Changing an antibody Fv against a core-binding domain protein

The target was a core-binding (CB) domain-containing protein from Pseudomonadota, with this sequence: MTKQRLLDQVRDRIRTLHYSIRTEQAYVGWIKRFILYNNKKHPKDMGKLEIEAFLTHLAVKRNVSAGTQNQALNSILFLYRQVLNKGGRGVRSP

The starting Fv, numbered sequentially along each chain, was: VH: QVQLQQPGAELVQPGTSVRLSCKASGYSFEWYLMHWVKQRPGQGLEWIGEILPLFDRINYNEKFKTKATLTVDKSSSTAYMQLSSLTSEDSAVYYCTRGGNPPTILDYWGQGTLVTVSA VL: DIQMTQSPASLSASVGETVTITCRASGNIGGELAWYQQKQGKSPQLLVYNVKYLADGVPSRFSGSESGTQYSLKINSLQPEDFGSYYCQHGSDNTLTFGSGTKLELK

Modelled complex:
Amino acid sequence: MTKQRLLDQVRDRIRTLHYSIRTEQAYVGWIKRFILYNNKKHPKDMGKLEIEAFLTHLAVKRNVSAGTQNQALNSILFLYRQVLNKGGRGVRSP
Amino acid sequence: QVQLQQPGAELVQPGTSVRLSCKASGYSFEWYLMHWVKQRPGQGLEWIGEILPLFDRINYNEKFKTKATLTVDKSSSTAYMQLSSLTSEDSAVYYCTRGGNPPTILDYWGQGTLVTVSA
Amino acid sequence: DIQMTQSPASLSASVGETVTITCRASGNIGGELAWYQQKQGKSPQLLVYNVKYLADGVPSRFSGSESGTQYSLKINSLQPEDFGSYYCQHGSDNTLTFGSGTKLELK
Repeated sequence: MTKQRLLDQVRDRIRTLHYSIRTEQAYVGWIKRFILYNNKKHPKDMGKLEIEAFLTHLAVKRNVSAGTQNQALNSILFLYRQVLNKGGRGVRSP
Repeated sequence: QVQLQQPGAELVQPGTSVRLSCKASGYSFEWYLMHWVKQRPGQGLEWIGEILPLFDRINYNEKFKTKATLTVDKSSSTAYMQLSSLTSEDSAVYYCTRGGNPPTILDYWGQGTLVTVSA
Repeated sequence: DIQMTQSPASLSASVGETVTITCRASGNIGGELAWYQQKQGKSPQLLVYNVKYLADGVPSRFSGSESGTQYSLKINSLQPEDFGSYYCQHGSDNTLTFGSGTKLELK
């Protein structure tokens, strides 16, 4: 599964859940950066350690704000919960 | 089904601390934010803060930073909020509620714990 | 910082009437607005998210809309179970803010 095909799945899921276009753009952007930070490793082969390393990188090396770090985290959580179906298969959408 | 179980009431003394519990079931506890919300009698809703169990990552409303301490026990899927130095201003119902999709949407709520700080 | 000004504080209506509750944001919130219903003695429950999308199980007599920075919850043909309090809510990446609430009472 290619990065582009995964990102299309992300966009499709965001739109199904009725998120704004601004949120879609932010989430897709952060997910791309997360994958690239991890040498294009597929997110299905990543987890807690890779997510934590990326967030630490943002906080320490990039000096991004707490709000920006939370946006990045929320984008990655969305990827795992809603696209990769981690965190329970019966998860209800609002 | 997603459920958040809270004890119904706590009667506590001024100047002491209390730890409120919220036992979660029906979803993957680590991957969702848990929020806490205060409601004084006859008043509106006030956000206290959030915790992500996966990383023990916490954000507080600045008003509550010295009053509330959020923790989790992942092995029992339970969130906790400790309230310190209790006064009558702390008498309220306290809800735990799950951040959904997006995480700013509070999609499941506990039944609330009524904290009464007796004079 | 975004402030949410909710009105009216209370509203009396009869079963079968149509009512509208409003919430005004102090700035652009990008459509990140939710509505919650709280019946007396119960927890709040999610009613509407992202301005106009109904949470699962919410009847179609509820609808949300926006105009500029003003957000509205409309309840068509009130039912006995609709009386209670309503709160709007906006959330950013690190804070959540509720409106002050609207108590909807049987006339």

Every structure and binding outcome here is a prediction, with no laboratory measurement behind it.

1. The first round tried heavy L33I + Y108H. Heavy L33 only grazed target N74, as heavy Y108 did target R92. The modelled interaction stayed about the same, so the starting Fv remained the working design. The isoleucine still grazed N74, and the histidine made no lasting contact. Probably neither original side chain had been contributing much.

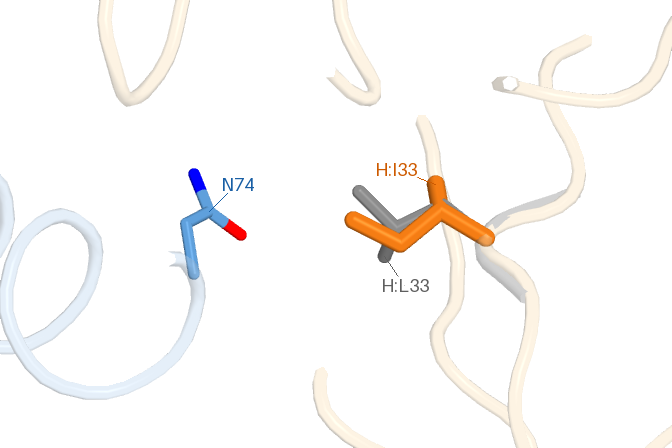
Heavy L33I beside target N74, with the old side chain in gray, the new one in orange and the target in blue. Throughout, dashed lines are the polar contacts of just the one model drawn; a bond that most other predictions lack is treated as absent in the text.

2. Next came light N50S, at an asparagine that hydrogen-bonded to the backbone of target H18. Predicted binding hardly moved, and the change was not kept. Serine made the same bond, which suggests that either small polar side chain could do the job. Elsewhere, light E32 gained a hydrogen bond to target S20, while heavy S28 lost touch with target G87.

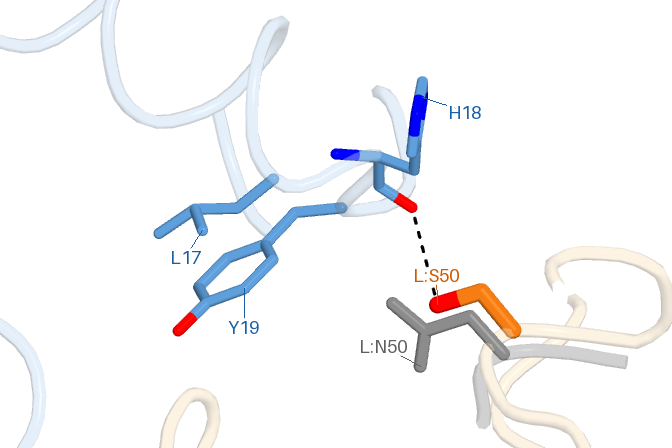
Light N50S with target L17, H18 and Y19.

3. This round paired heavy R57V + light D93T. The arginine hydrogen-bonded to target Q69 and N70; the aspartate lay against target G67 and Q71, its backbone bonded to N70. The pair was predicted to destabilize the complex severely and was dropped. The Fv could no longer be placed reliably on the target. Valine cannot make arginine's side-chain hydrogen bonds, a plausible cost, but either change could have been responsible.

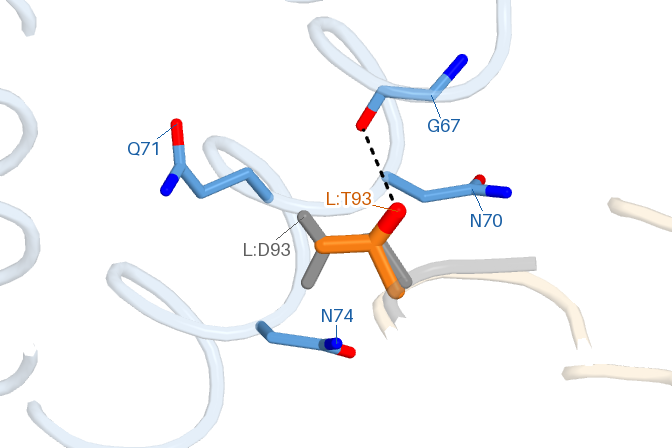
Light D93T with target G67, N70, Q71 and N74.

4. Heavy F55Q replaced a CDR-H2 ring that rested against target K48, I51, E52 and L73. The variant was predicted to bind far more weakly, so phenylalanine stayed. There was no dependable binding geometry to inspect. Most likely, a polar amide was a poor partner for the greasy surface around target I51 and L73.

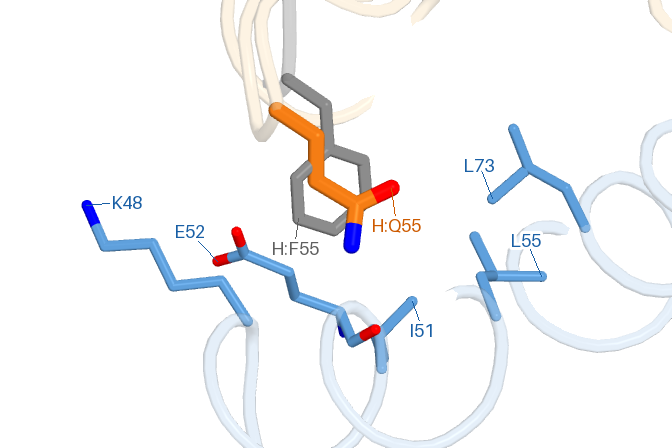
Heavy F55Q among target K48, I51, E52, L55 and L73.

5. Heavy N59S + light G30A altered residues at the margins: the asparagine brushed target N70, and the glycine brushed target S20 and R22. The modelled interaction was essentially unchanged, and neither change was adopted. Serine stayed in faint contact with N70, and alanine with S20. Such glancing contacts apparently mattered little.

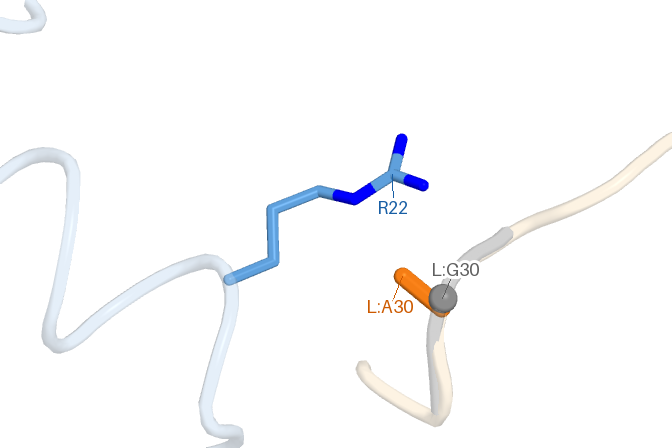
Light G30A near target R22.

6. Heavy Y108E returned to the CDR-H3 tyrosine that just reached target R92. The Fv was predicted to bind about as tightly as before, and the working design stood. You might expect glutamate to pair with that arginine, but it formed no persistent contact with the target. As with histidine earlier, the position seemed too peripheral to matter.

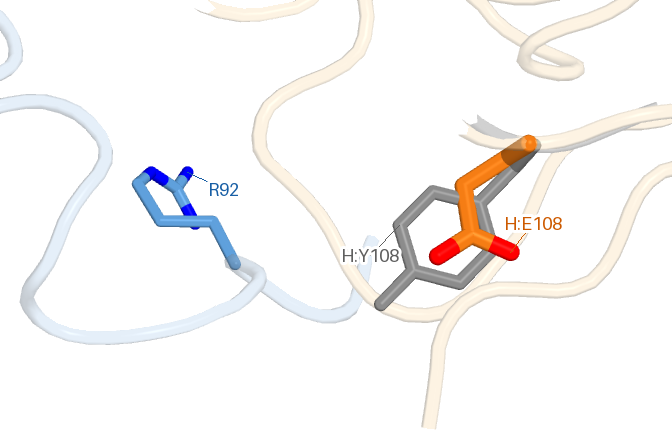
Heavy Y108E near target R92.

7. In heavy S28Y + light Y53L, the original serine lay against target G87 and the original tyrosine against target H18. The modelled interaction got much weaker, and both changes were discarded. No trustworthy arrangement of the complex emerged. A bulky ring may have crowded the target's G87 loop, or leucine may have suited H18 less well than an aromatic ring; this round could not separate the two.

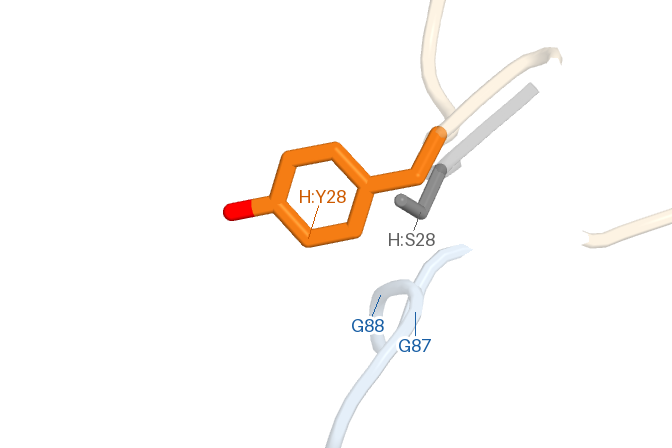
Heavy S28Y beside target G87 and G88.

8. Heavy R57Q + light Y53S replaced the arginine bonded to target Q69 and N70 and the tyrosine resting on target H18. Much weaker binding was predicted, so the pair was set aside. Glutamine kept the bond to N70 but not to Q69, serine still touched H18, and light E32 lost its hydrogen bond to target T23. The shorter side chains probably preserved only part of what the originals supplied, though their shares of the loss were unclear.

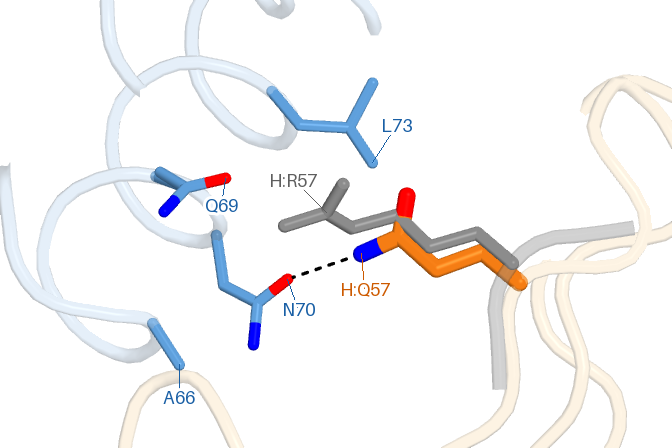
Heavy R57Q with target A66, Q69, N70 and L73.

9. Light Y53K changed only the CDR-L2 tyrosine against target H18. It was predicted to destabilize the complex and was not retained. Lysine still touched H18, but light Y49 no longer did, and heavy R57 lost its bond to target Q69. Heavy Y32 gained packing and a hydrogen bond at target G87, evidently too little to compensate. A flat ring may suit the histidine best, which would also fit the rounds with leucine and serine here.

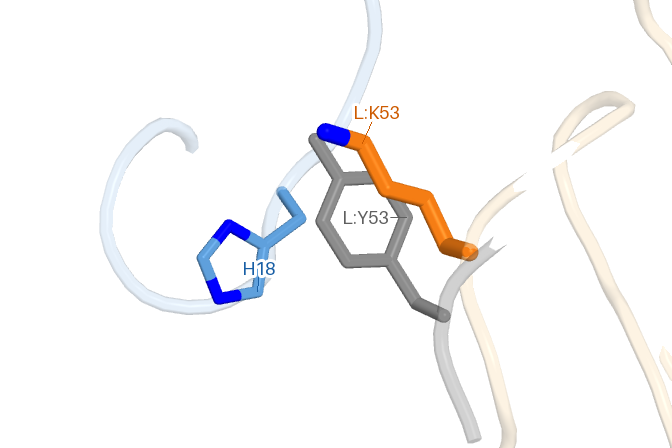
Light Y53K beside target H18.

10. Then came heavy W31Y + light Y53S. The CDR-H1 tryptophan nestled among target I51, L77, Y80, R81 and G87, with its backbone bonded to R81, while the tyrosine met target H18. The result was predicted to bind far more weakly, leaving the working design as it was. Its position on the target was too uncertain to read contacts from. Tyrosine may have underfilled the tryptophan's site, but light Y53S had already appeared in one large loss.

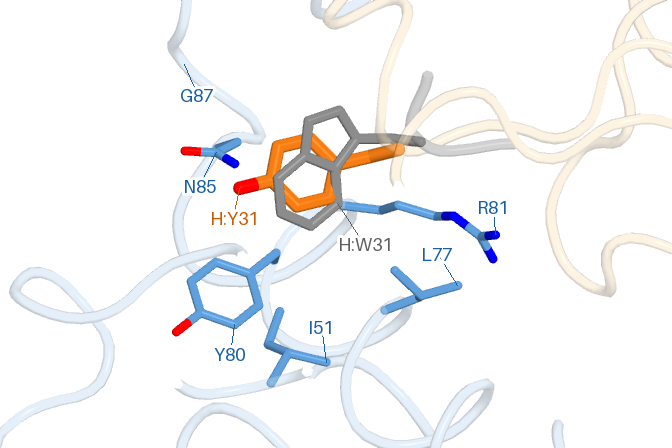
Heavy W31Y among target I51, L77, Y80, R81, N85 and G87.

11. Heavy P102K replaced a CDR-H3 proline that leaned on target Y19. The modelled interaction got stronger, and this became the working design. Lysine kept the packing, and its backbone now hydrogen-bonded to Y19 and to the backbone of target P94. Heavy N101 left Y19 and took over from heavy G100 in making a backbone bond to target R81, while heavy W31 and Y32 gained contact with target K86 and G87, respectively. Proline restricts the backbone and lacks an amide hydrogen, so the benefit may have come more from removing it than from adding a charge.

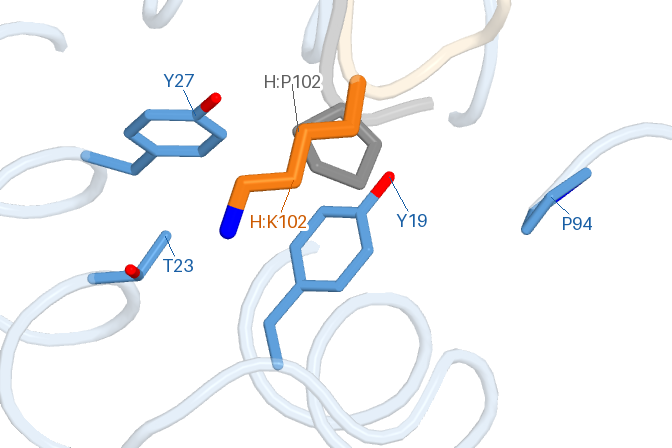
Heavy P102K with target Y19, T23, Y27 and P94.

12. On that background came heavy Y32F + R57I. The tyrosine lay against target R81 and G87, and the arginine still bonded to target Q69 and N70. Together the changes were predicted to destabilize the complex greatly, and neither went forward. Phenylalanine kept the ring's contacts and added target V91; isoleucine touched target L73 but gave up the hydrogen bonds. Losing arginine looked the likelier cause, although it was not tested alone.

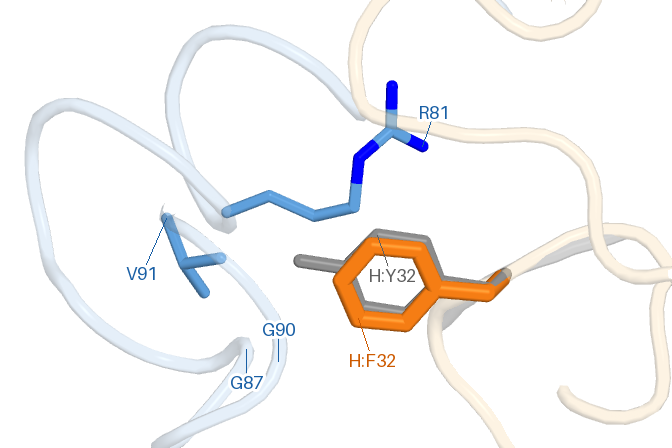
Heavy Y32F with target R81, G87, G90 and V91.

13. Heavy P103E + light N94T changed a proline that sat against target N74 and an asparagine that skimmed target N70. This Fv was predicted to bind more tightly, and both changes joined the working design. Glutamate stayed against N74 and hydrogen-bonded to it and to target Y27, while threonine only brushed target G67 and N70. Heavy N101 gained contact with target F78, and light D93 shifted from target Q71 to G67. A carboxylate accepts hydrogen bonds well from tyrosine and asparagine, making glutamate the more plausible contributor, though the pairing left that unproven.

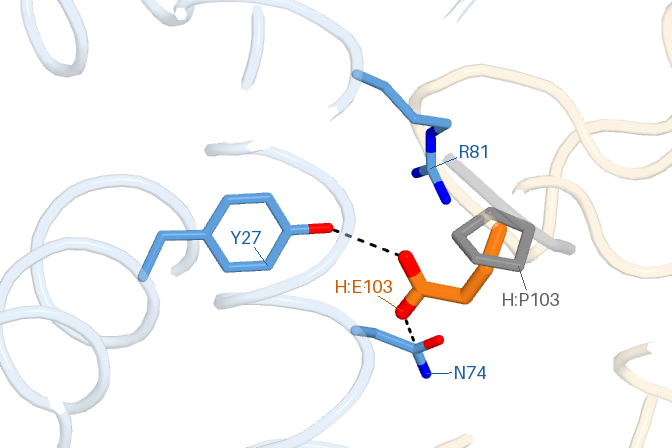
Heavy P103E with target Y27, N74 and R81.

14. Heavy G26T + R57H involved a glycine in marginal contact with target V91 and, again, the arginine bonded to target Q69 and N70. The modelled interaction got weaker, so the pair was left behind. Threonine found no stable partner. Histidine bonded to N70 and touched target L73 but missed Q69, and heavy N101 lost target F78. The result fitted a need for arginine's long polar reach, without ruling out a cost from threonine.

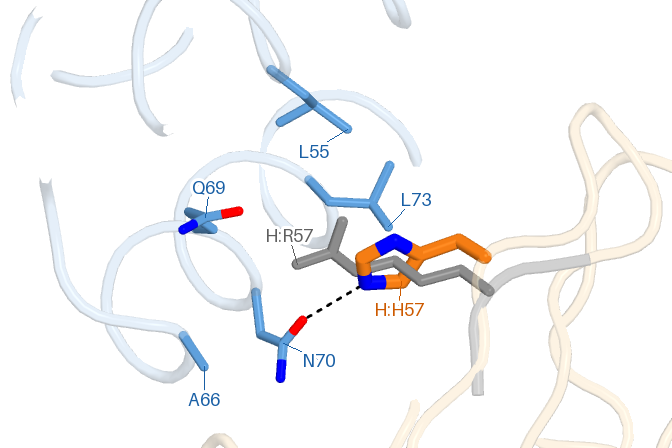
Heavy R57H with target L55, A66, Q69, N70 and L73.

15. Heavy L33W + F55L replaced the leucine that scarcely reached target N74 and the phenylalanine against target K48, I51, E52 and L73. The combination was predicted to stabilize the complex and was carried forward. Tryptophan pressed against L73 and hydrogen-bonded to N74, while the new leucine retained only E52 and L73. Heavy D107 gained contact with target S93, and light D93 regained target Q71. Tryptophan probably spanned a gap that leucine and isoleucine could not, and heavy position 55 stayed hydrophobic, as it had not with glutamine. Neither change could be credited separately.

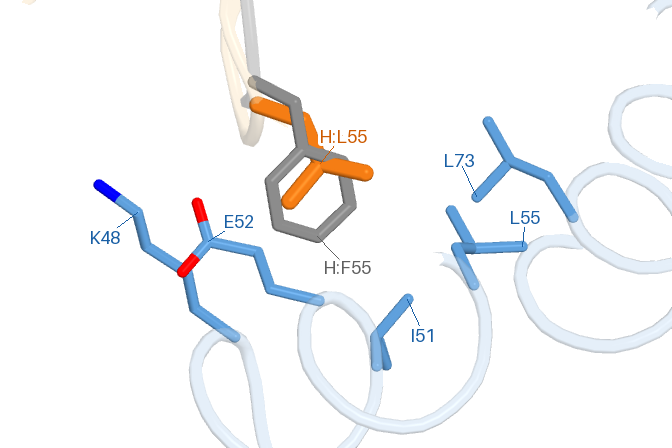
Heavy F55L among target K48, I51, E52, L55 and L73.

The best design overall carried heavy L33W + F55L + P102K + P103E and light N94T, and was predicted to bind far more tightly than the starting Fv. Its sequence was: VH: QVQLQQPGAELVQPGTSVRLSCKASGYSFEWYWMHWVKQRPGQGLEWIGEILPLLDRINYNEKFKTKATLTVDKSSSTAYMQLSSLTSEDSAVYYCTRGGNKETILDYWGQGTLVTVSA VL: DIQMTQSPASLSASVGETVTITCRASGNIGGELAWYQQKQGKSPQLLVYNVKYLADGVPSRFSGSESGTQYSLKINSLQPEDFGSYYCQHGSDTTLTFGSGTKLELK

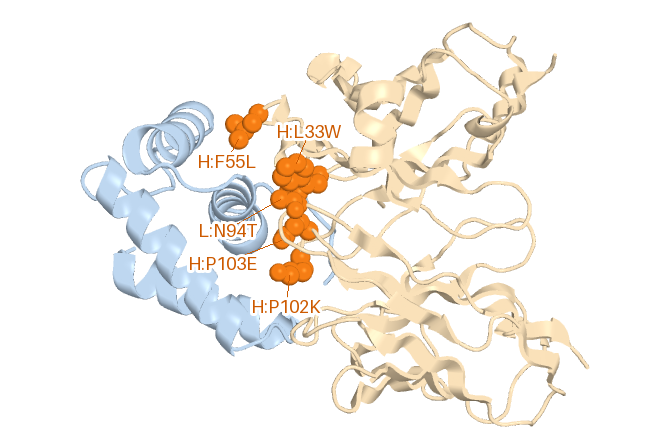
The whole final complex, with the target in pale blue, the Fv in pale orange and the side chains that differ from the start as orange spheres.

So what did this target want from a binder? The predictions favored hydrophobic side chains over the helical surface at target I51, L73, L77 and Y80. In the final, confidently modelled interface, heavy W31, W33, L52 and L55 covered it. Next to that surface, they favored polar groups with enough reach: heavy R57 for target Q69 and N70, heavy E103 for target Y27 and N74, and the ring nitrogen of heavy W33 for N74. They also favored a CDR-H3 backbone free to hydrogen-bond, with heavy N101 and K102 engaging target Y19, R81 and P94. On the light chain, aromatic Y53 and a small polar residue at position 50 suited target H18, while light D93 met target G67, N70 and Q71.

The predictions argued against glutamine at heavy 55 and lysine at light 53, each tested alone. Every replacement of heavy R57 also accompanied a loss, though always alongside another change. Shrinking heavy W31, enlarging heavy S28 and replacing light D93 were suspect on thinner, likewise paired evidence. Changes at the fringe, such as those at heavy 108, offered little when they made no new contact.